# Fitting a nanobody to a mixed surface on TsaE

How can one binder cover aromatic rings, satisfy exposed backbone groups and accommodate charged side chains, all in a small area? Burying nonpolar surface generally helps association, but a polar group that loses its water needs a new partner. This is the problem posed by a site on the tRNA threonylcarbamoyladenosine biosynthesis protein TsaE from Campylobacterales.

Target sequence: MVKKFKVTKQVIPKAISEILAIINSSNGIILLEGDLASGKTTFVKEFVKYFGVEDDVTSPTFSIQHIYGTFIYHYDIYQKSVDEFIHLGLFDMLSEPGYHLIEWANQELAKLLKLYGFKFYHLKITAPEDSYRIYQVSDEWQH

Starting nanobody (VHH): EVQLVESGGGVVQPGGSLRLSCVASRITDDIDISAWYRQTPGNQRDWLATIIVDGITFYADSVKGRFTVSRDNAKNTVYLQMNSLRPEDTALYYCRDLDDSYWGQGTLVTVSS

This is the structural model for those sequences.
């Protein structure tokens, strides 16, 4: 399935509510795809805020993951290859209960997750204009 | 506008139980998500538990297995059931409707022998 949302900052919480309804579980892997400055980290910030968790969200550029509220796991694979993340224990991390948000995800990661039996959702963020974003949610990698 | 009133606090012995209530004056159709927090002397507020629209719940490690959040939509009320209370659970407890970022006055829980 594929679902699209036109979002401004004010309506991001409603898009998150709809995405959570699609996941329909206390666990989920969300692969975030988008160009630089597309809003991937803003999505993570709003996702954490949605649950009332008040932890500060920062990109885990120099670490493997950041954890918010005990159940939200945040990854950024921009500076490491998928193979490097697997050697650092990515699959063990993704097995923990909760929501796993992976910034800079790509088709290579999606193929490996599918191969090893991990269910994931693909959130593609595009910015047709500066005033809004398009969130495209699917239950498989769309390309 | 949502107004929240917490109640049910009191003095209880270690190992005891209390049930806190949080009454909301209205619930918006867009987001129906509630959370509980507590504040101990000299510290910032700590997030404890969240319940979202589908009834899915999340807990901080410090209270998981001892506290349960629930909602009764007919009464427009969110509950926090606290079991196996410890002296370190002594705090001012707050609920919040996450749509409005409104904080009530809180309800005091004291756990002492």

All structures and outcomes here are computed rather than measured, with each edit judged from a predicted interface. Residues are numbered sequentially along each chain, not by an antibody scheme.

In the starting model, the binder's Ile33, Thr50, Ile52, Phe58 and Leu98 surround target Phe51, at the end of a helix. Binder Tyr37 and Trp47 meet the following loop, where binder Arg96 forms a salt bridge with target Glu54. Each mutant is compared with the working design, the best sequence up to that point.

## 1. I31R and I33L

Together, I31R and I33L give a large predicted loss. Both CDR1 isoleucines originally rest against target Tyr50, and Ile33 also reaches target Phe51. The mutant cannot be placed reliably, so its contacts are unknown. A new charge beside the rings or altered branching could be responsible. Neither edit is kept.

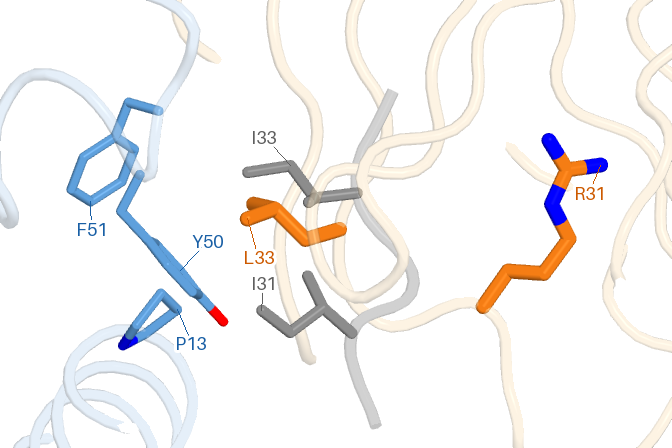
I31R and I33L near target Pro13, Tyr50 and Phe51, with old side chains gray, new ones orange and target residues blue. In every panel, a dashed line is a polar contact in that particular model; the text follows the consensus of the predictions, so the two can differ.

## 2. I33N

I33N is computed to be unfavorable and is dropped. A polar amide replaces the hydrocarbon that lay against target Tyr50 and Phe51, and no dependable binding geometry emerges. Asparagine probably gives up water here without finding a hydrogen-bond partner.

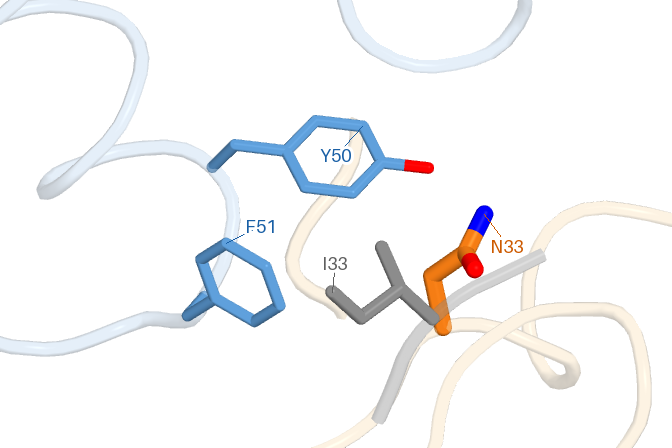
I33N laid onto the earlier design's pose, beside target Tyr50 and Phe51.

## 3. F58Y

With F58Y, the modelled interface deteriorates sharply. Binder Phe58, in CDR2, sits among target Ser26, Phe51, Phe71 and Tyr99. Tyrosine adds only a hydroxyl, yet the nanobody's placement becomes uncertain, suggesting that this niche lacks either room or a partner for that group. Phenylalanine stays.

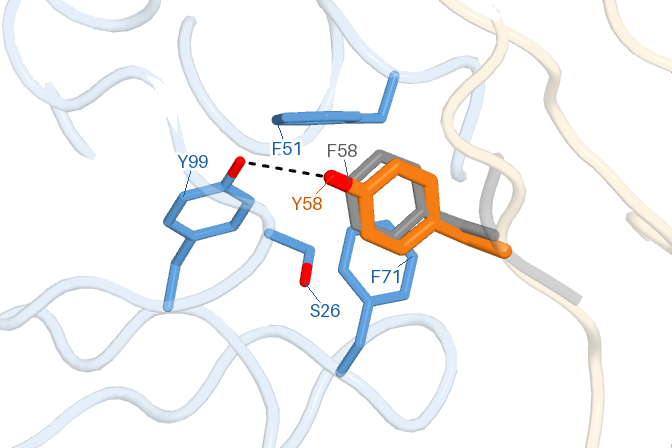
F58Y among target Ser26, Phe51, Phe71 and Tyr99.

## 4. I33V

I33V brings a predicted gain and enters the working design. Isoleucine touched target Tyr50 and Phe51, whereas valine touches only Tyr50. A lost contact does not itself explain the gain. Valine remains nonpolar and beta-branched, and its smaller size may let neighboring residues settle better.

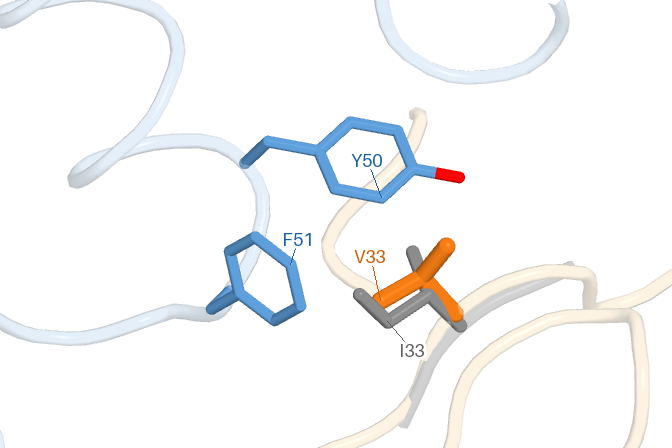
I33V beside target Tyr50 and Phe51.

## 5. F58L and L98S

The predicted effect of F58L with L98S is strongly negative, and both are discarded. Binder Phe58 gives up the ring that met the target's aromatic cluster, while CDR3 Leu98, previously against target Phe51 and Gly52, becomes small and polar. The resulting complex is too uncertain to read. Either loss of nonpolar surface could contribute.

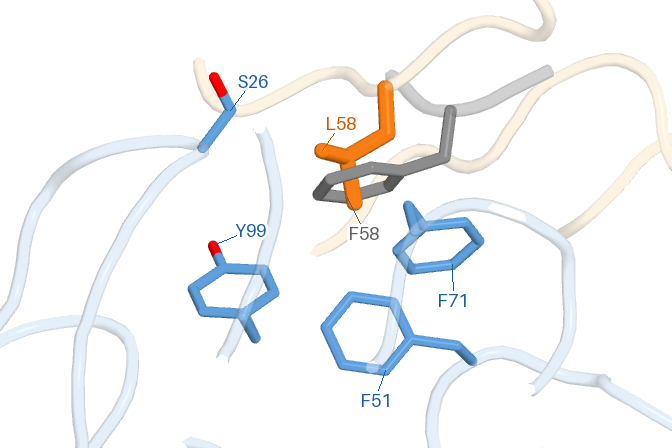
F58L with target Ser26, Phe51, Phe71 and Tyr99.

## 6. T50L and F58V

Combining T50L and F58V is computed to be highly unfavorable, so neither is retained. Binder Thr50, in CDR2, both lies against target Phe51 and hydrogen-bonds to its backbone. Leucine's side chain cannot make that bond, and valine probably cannot fill the space left by binder Phe58. The model offers no trustworthy arrangement, and the two effects cannot be separated.

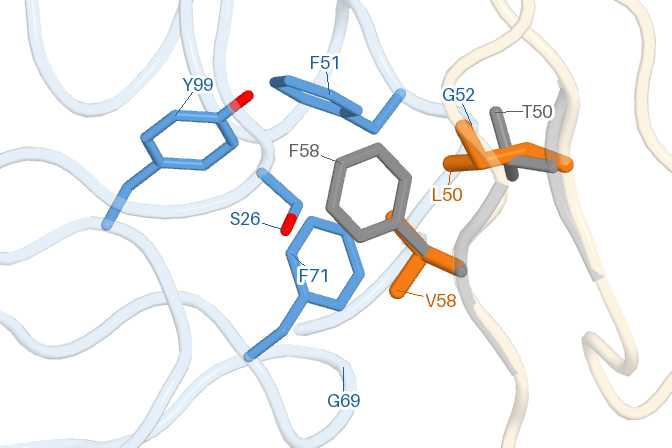
T50L and F58V superimposed on the earlier pose, near target Phe51, Gly52, Phe71 and Tyr99.

## 7. D99T

D99T leaves the modelled interface essentially unchanged. Neither aspartate nor threonine at this CDR3 position makes a persistent target contact, consistent with the charge mattering little here. The working design keeps Asp99.

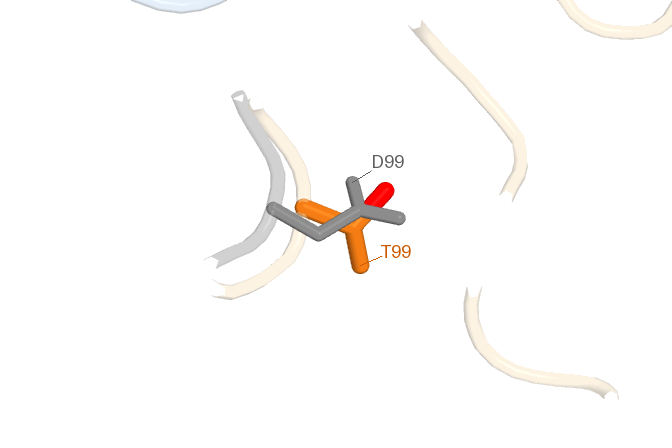
D99T, with no target residue close enough to draw.

## 8. V33I and L98M

V33I with L98M produces a predicted loss, and the pair is set aside. The restored isoleucine touches target Tyr50, as valine does. Methionine keeps leucine's contact with target Gly52 but loses Phe51. Since mutant 4 already favors valine over isoleucine, the reversal could account for the loss, leaving methionine's own effect unclear.

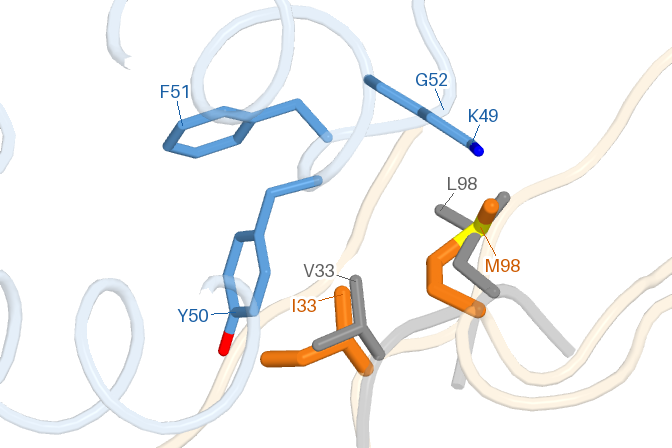
V33I and L98M near target Lys49, Tyr50, Phe51 and Gly52.

## 9. S101D

The modelled interface improves with S101D, which is carried forward. This CDR3 residue has no stable contact with the target before or after, so contacts do not explain the result. A change in loop conformation or longer-range electrostatics is possible.

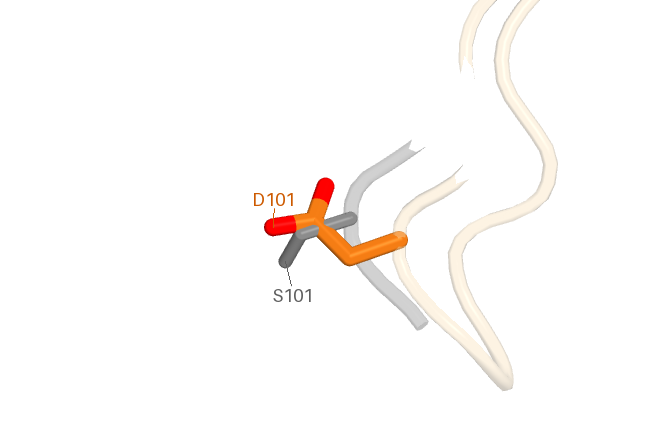
S101D, with no target residue within drawing range.

## 10. T50D

T50D causes a large predicted loss and is rejected. Threonine offered a hydrogen bond to the backbone of target Phe51 and nonpolar contact with the same residue; with aspartate, the binder finds no well-defined position. A carboxylate normally cannot donate a hydrogen bond and is costly to bury, so it plausibly serves neither role.

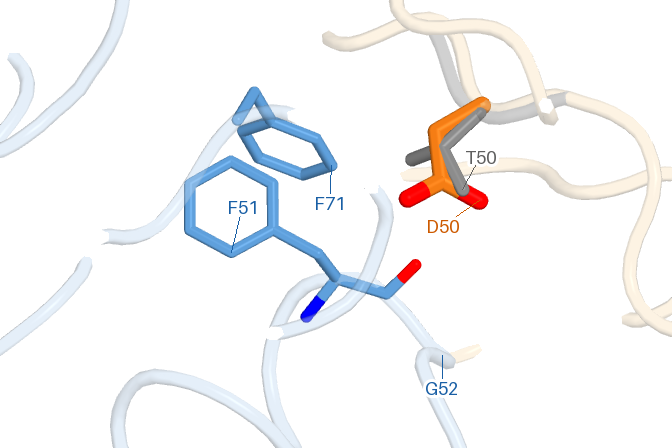
T50D overlaid on the earlier pose, with target Phe51, Gly52 and Phe71.

## 11. R96F

For R96F, the predicted effect is strongly negative. In the current working design, CDR3 Arg96 only grazes target Gly52 and Glu54, although it formed a salt bridge with Glu54 at the start. The phenylalanine mutant has no reliable orientation. Losing positive charge near the glutamate may be the cause, and arginine stays.

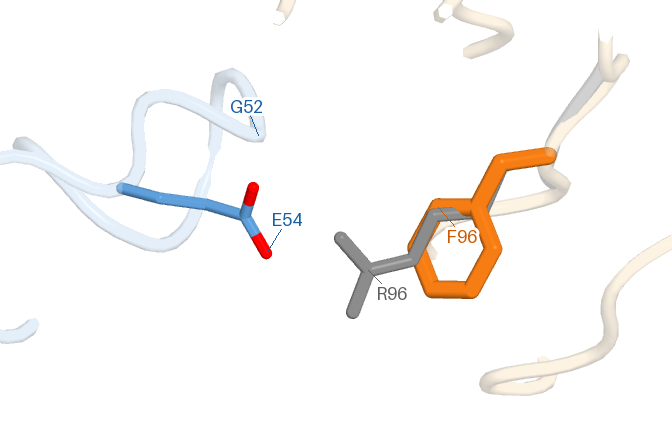
R96F placed on the earlier pose, near target Gly52 and Glu54.

## 12. V53I and D54N

The pair V53I and D54N is computed to be favorable, and both join the working design. In CDR2, binder Val53 had no lasting contact, but the longer isoleucine reaches target Ala21. Binder Asp54 only brushed target Asn24, whereas asparagine, able to donate as well as accept, hydrogen-bonds to it. Either new contact, or both, may underlie the gain.

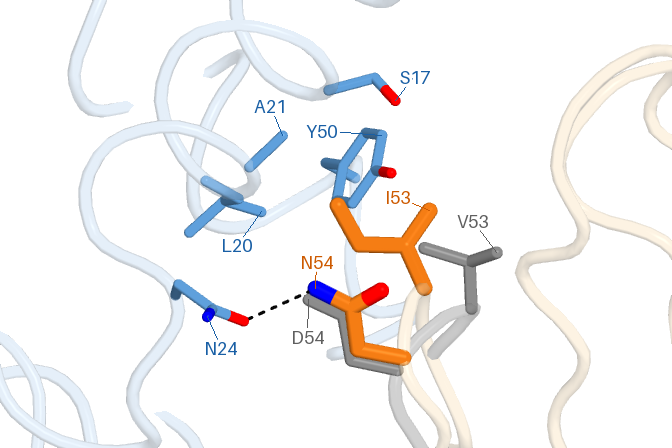
V53I and D54N near target Leu20, Ala21 and Asn24.

## 13. L98Y

With L98Y, the modelled interface deteriorates, so leucine remains. Binder Leu98 lay against target Gly52, while tyrosine instead meets target Pro13 and Tyr50. Elsewhere, binder Asp61 leaves target Thr70, and binder Arg96 loses the salt bridge to target Glu54 that the working design has regained. The larger ring may gain its contacts by shifting the nanobody away from others.

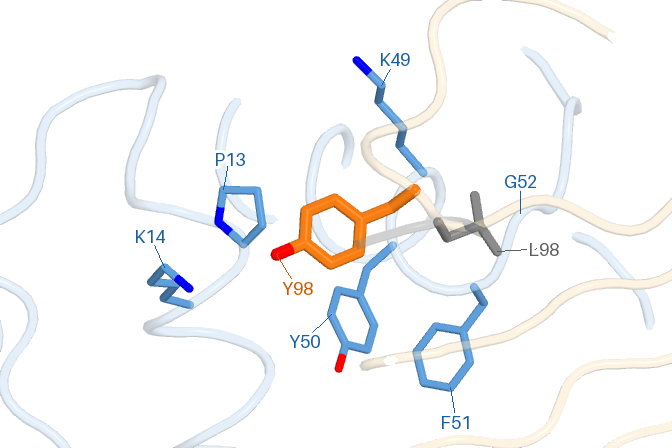
L98Y among target Pro13, Tyr50, Phe51 and Gly52.

## 14. R96T

R96T is computed to be very unfavorable and is not kept. Arginine's salt bridge to target Glu54 disappears, and the short, neutral threonine makes no consistent contact. Both a large and a small uncharged replacement fare poorly, which suggests that this position needs positive charge with enough reach.

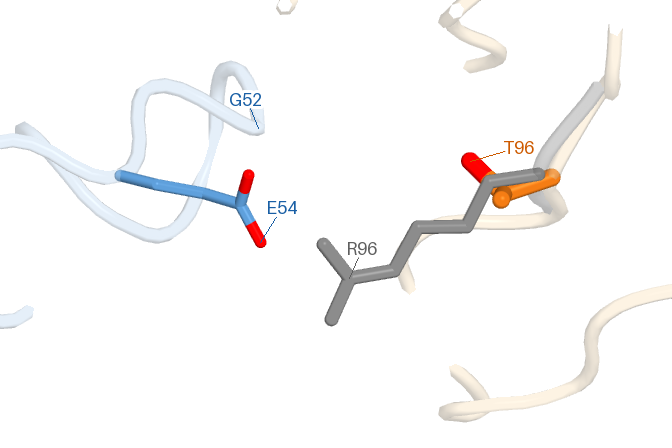
R96T with target Gly52 and Glu54.

## 15. L98H

The predicted effect of L98H is about neutral, and the working design retains leucine. Like tyrosine, histidine trades target Gly52 for Pro13 and Tyr50, and binder Asp61 loses target Thr70. Here, however, the salt bridge from binder Arg96 is not lost, which may explain why the smaller ring is tolerated.

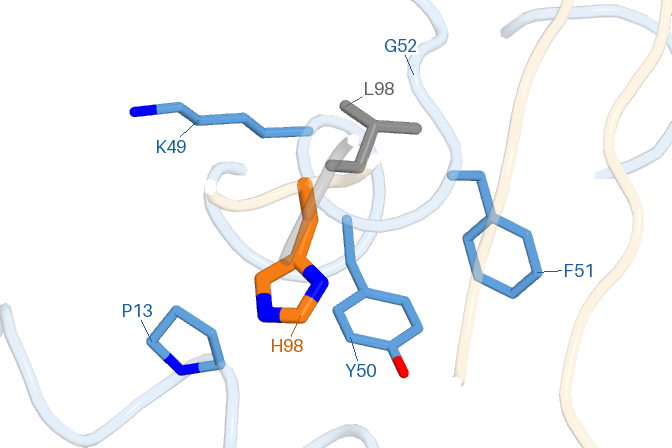
L98H among target Pro13, Tyr50, Phe51 and Gly52.

## 16. I31Y and F58L

I31Y with F58L yields a large predicted loss, and both are dropped. Binder position 31 now has no regular target contact as either isoleucine or tyrosine. Binder Leu58 still touches target Phe51 and Phe71 but loses Ser26 and Tyr99, while binder Ile56 gains target Asn24. Incomplete filling of the aromatic niche is the likelier cause, though F58L is not tested alone.

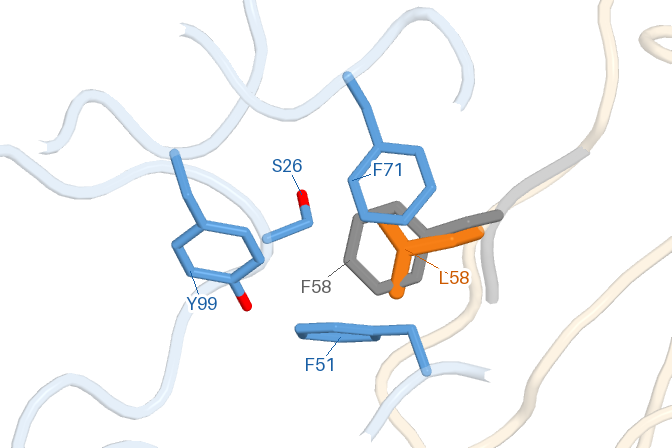
F58L beside target Ser26, Phe51, Phe71 and Tyr99.

## 17. I31D and D99T

I31D and D99T together have a positive predicted effect and are adopted. Binder Asp31 lightly brushes target Ser17 and Tyr50, where isoleucine had no sustained contact, and binder position 99 stays unengaged. Binder Tyr37 loses its packing against target Gly52. These changes do not explain the gain. The neutral result of mutant 7 points toward I31D, but it comes from an earlier background, so the credit remains uncertain.

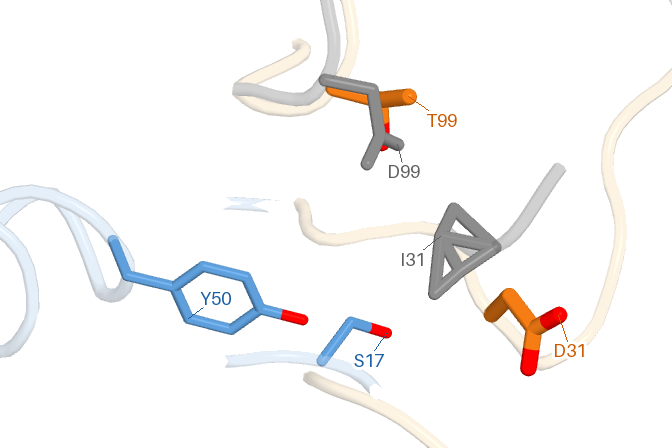
I31D and D99T, with target Ser17 and Tyr50.

## The resulting design and what the target favors

Mutant 17 is the best design overall. It carries I31D, I33V, V53I, D54N, D99T and S101D, and its confidently modelled interface represents a large predicted gain over the start.

Final sequence: EVQLVESGGGVVQPGGSLRLSCVASRITDDDDVSAWYRQTPGNQRDWLATIIINGITFYADSVKGRFTVSRDNAKNTVYLQMNSLRPEDTALYYCRDLTDDYWGQGTLVTVSS

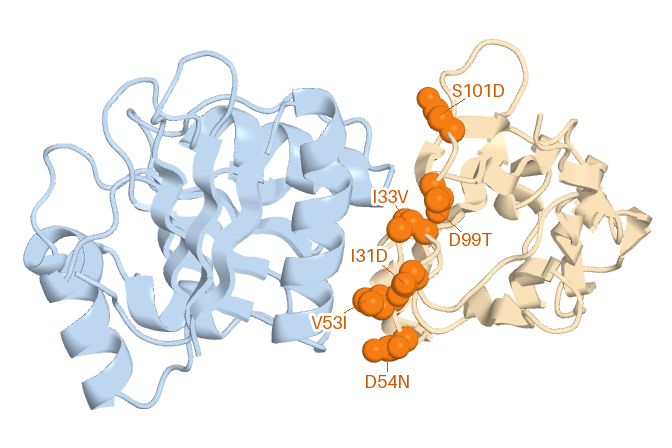
The final complex, with the target pale blue, the binder pale orange and side chains that differ from the start as orange spheres.

The predictions favor a closely fitted core around target Phe51. At binder position 58 they favor phenylalanine, which also spans target Ser26, Phe71 and Tyr99. At binder position 50 they favor threonine, combining packing with a backbone hydrogen bond. Binder Trp47 and Ile52 add nonpolar cover, while binder Tyr37 and the backbone of Tyr59 hydrogen-bond to target Gly52 and Thr70, respectively, although no mutant tests these residues.

Around this core, the preferred binder has a compact valine at 33 against target Tyr50, and pairs Ile53, against target Leu20 and Ala21, with Asn54, bonded to target Asn24. Arginine is favored at binder position 96, even though its salt bridge comes and goes and is not among the final contacts. Binder position 98 accepts leucine or histidine. Aspartates at binder positions 31 and 101 accompany predicted gains without a clear structural reason.

In the binder, the predictions argue against adding a hydroxyl to Phe58 and probably against shrinking it. They also disfavor a polar amide at 33, a negative charge at 50, an uncharged replacement at 96 and tyrosine at 98.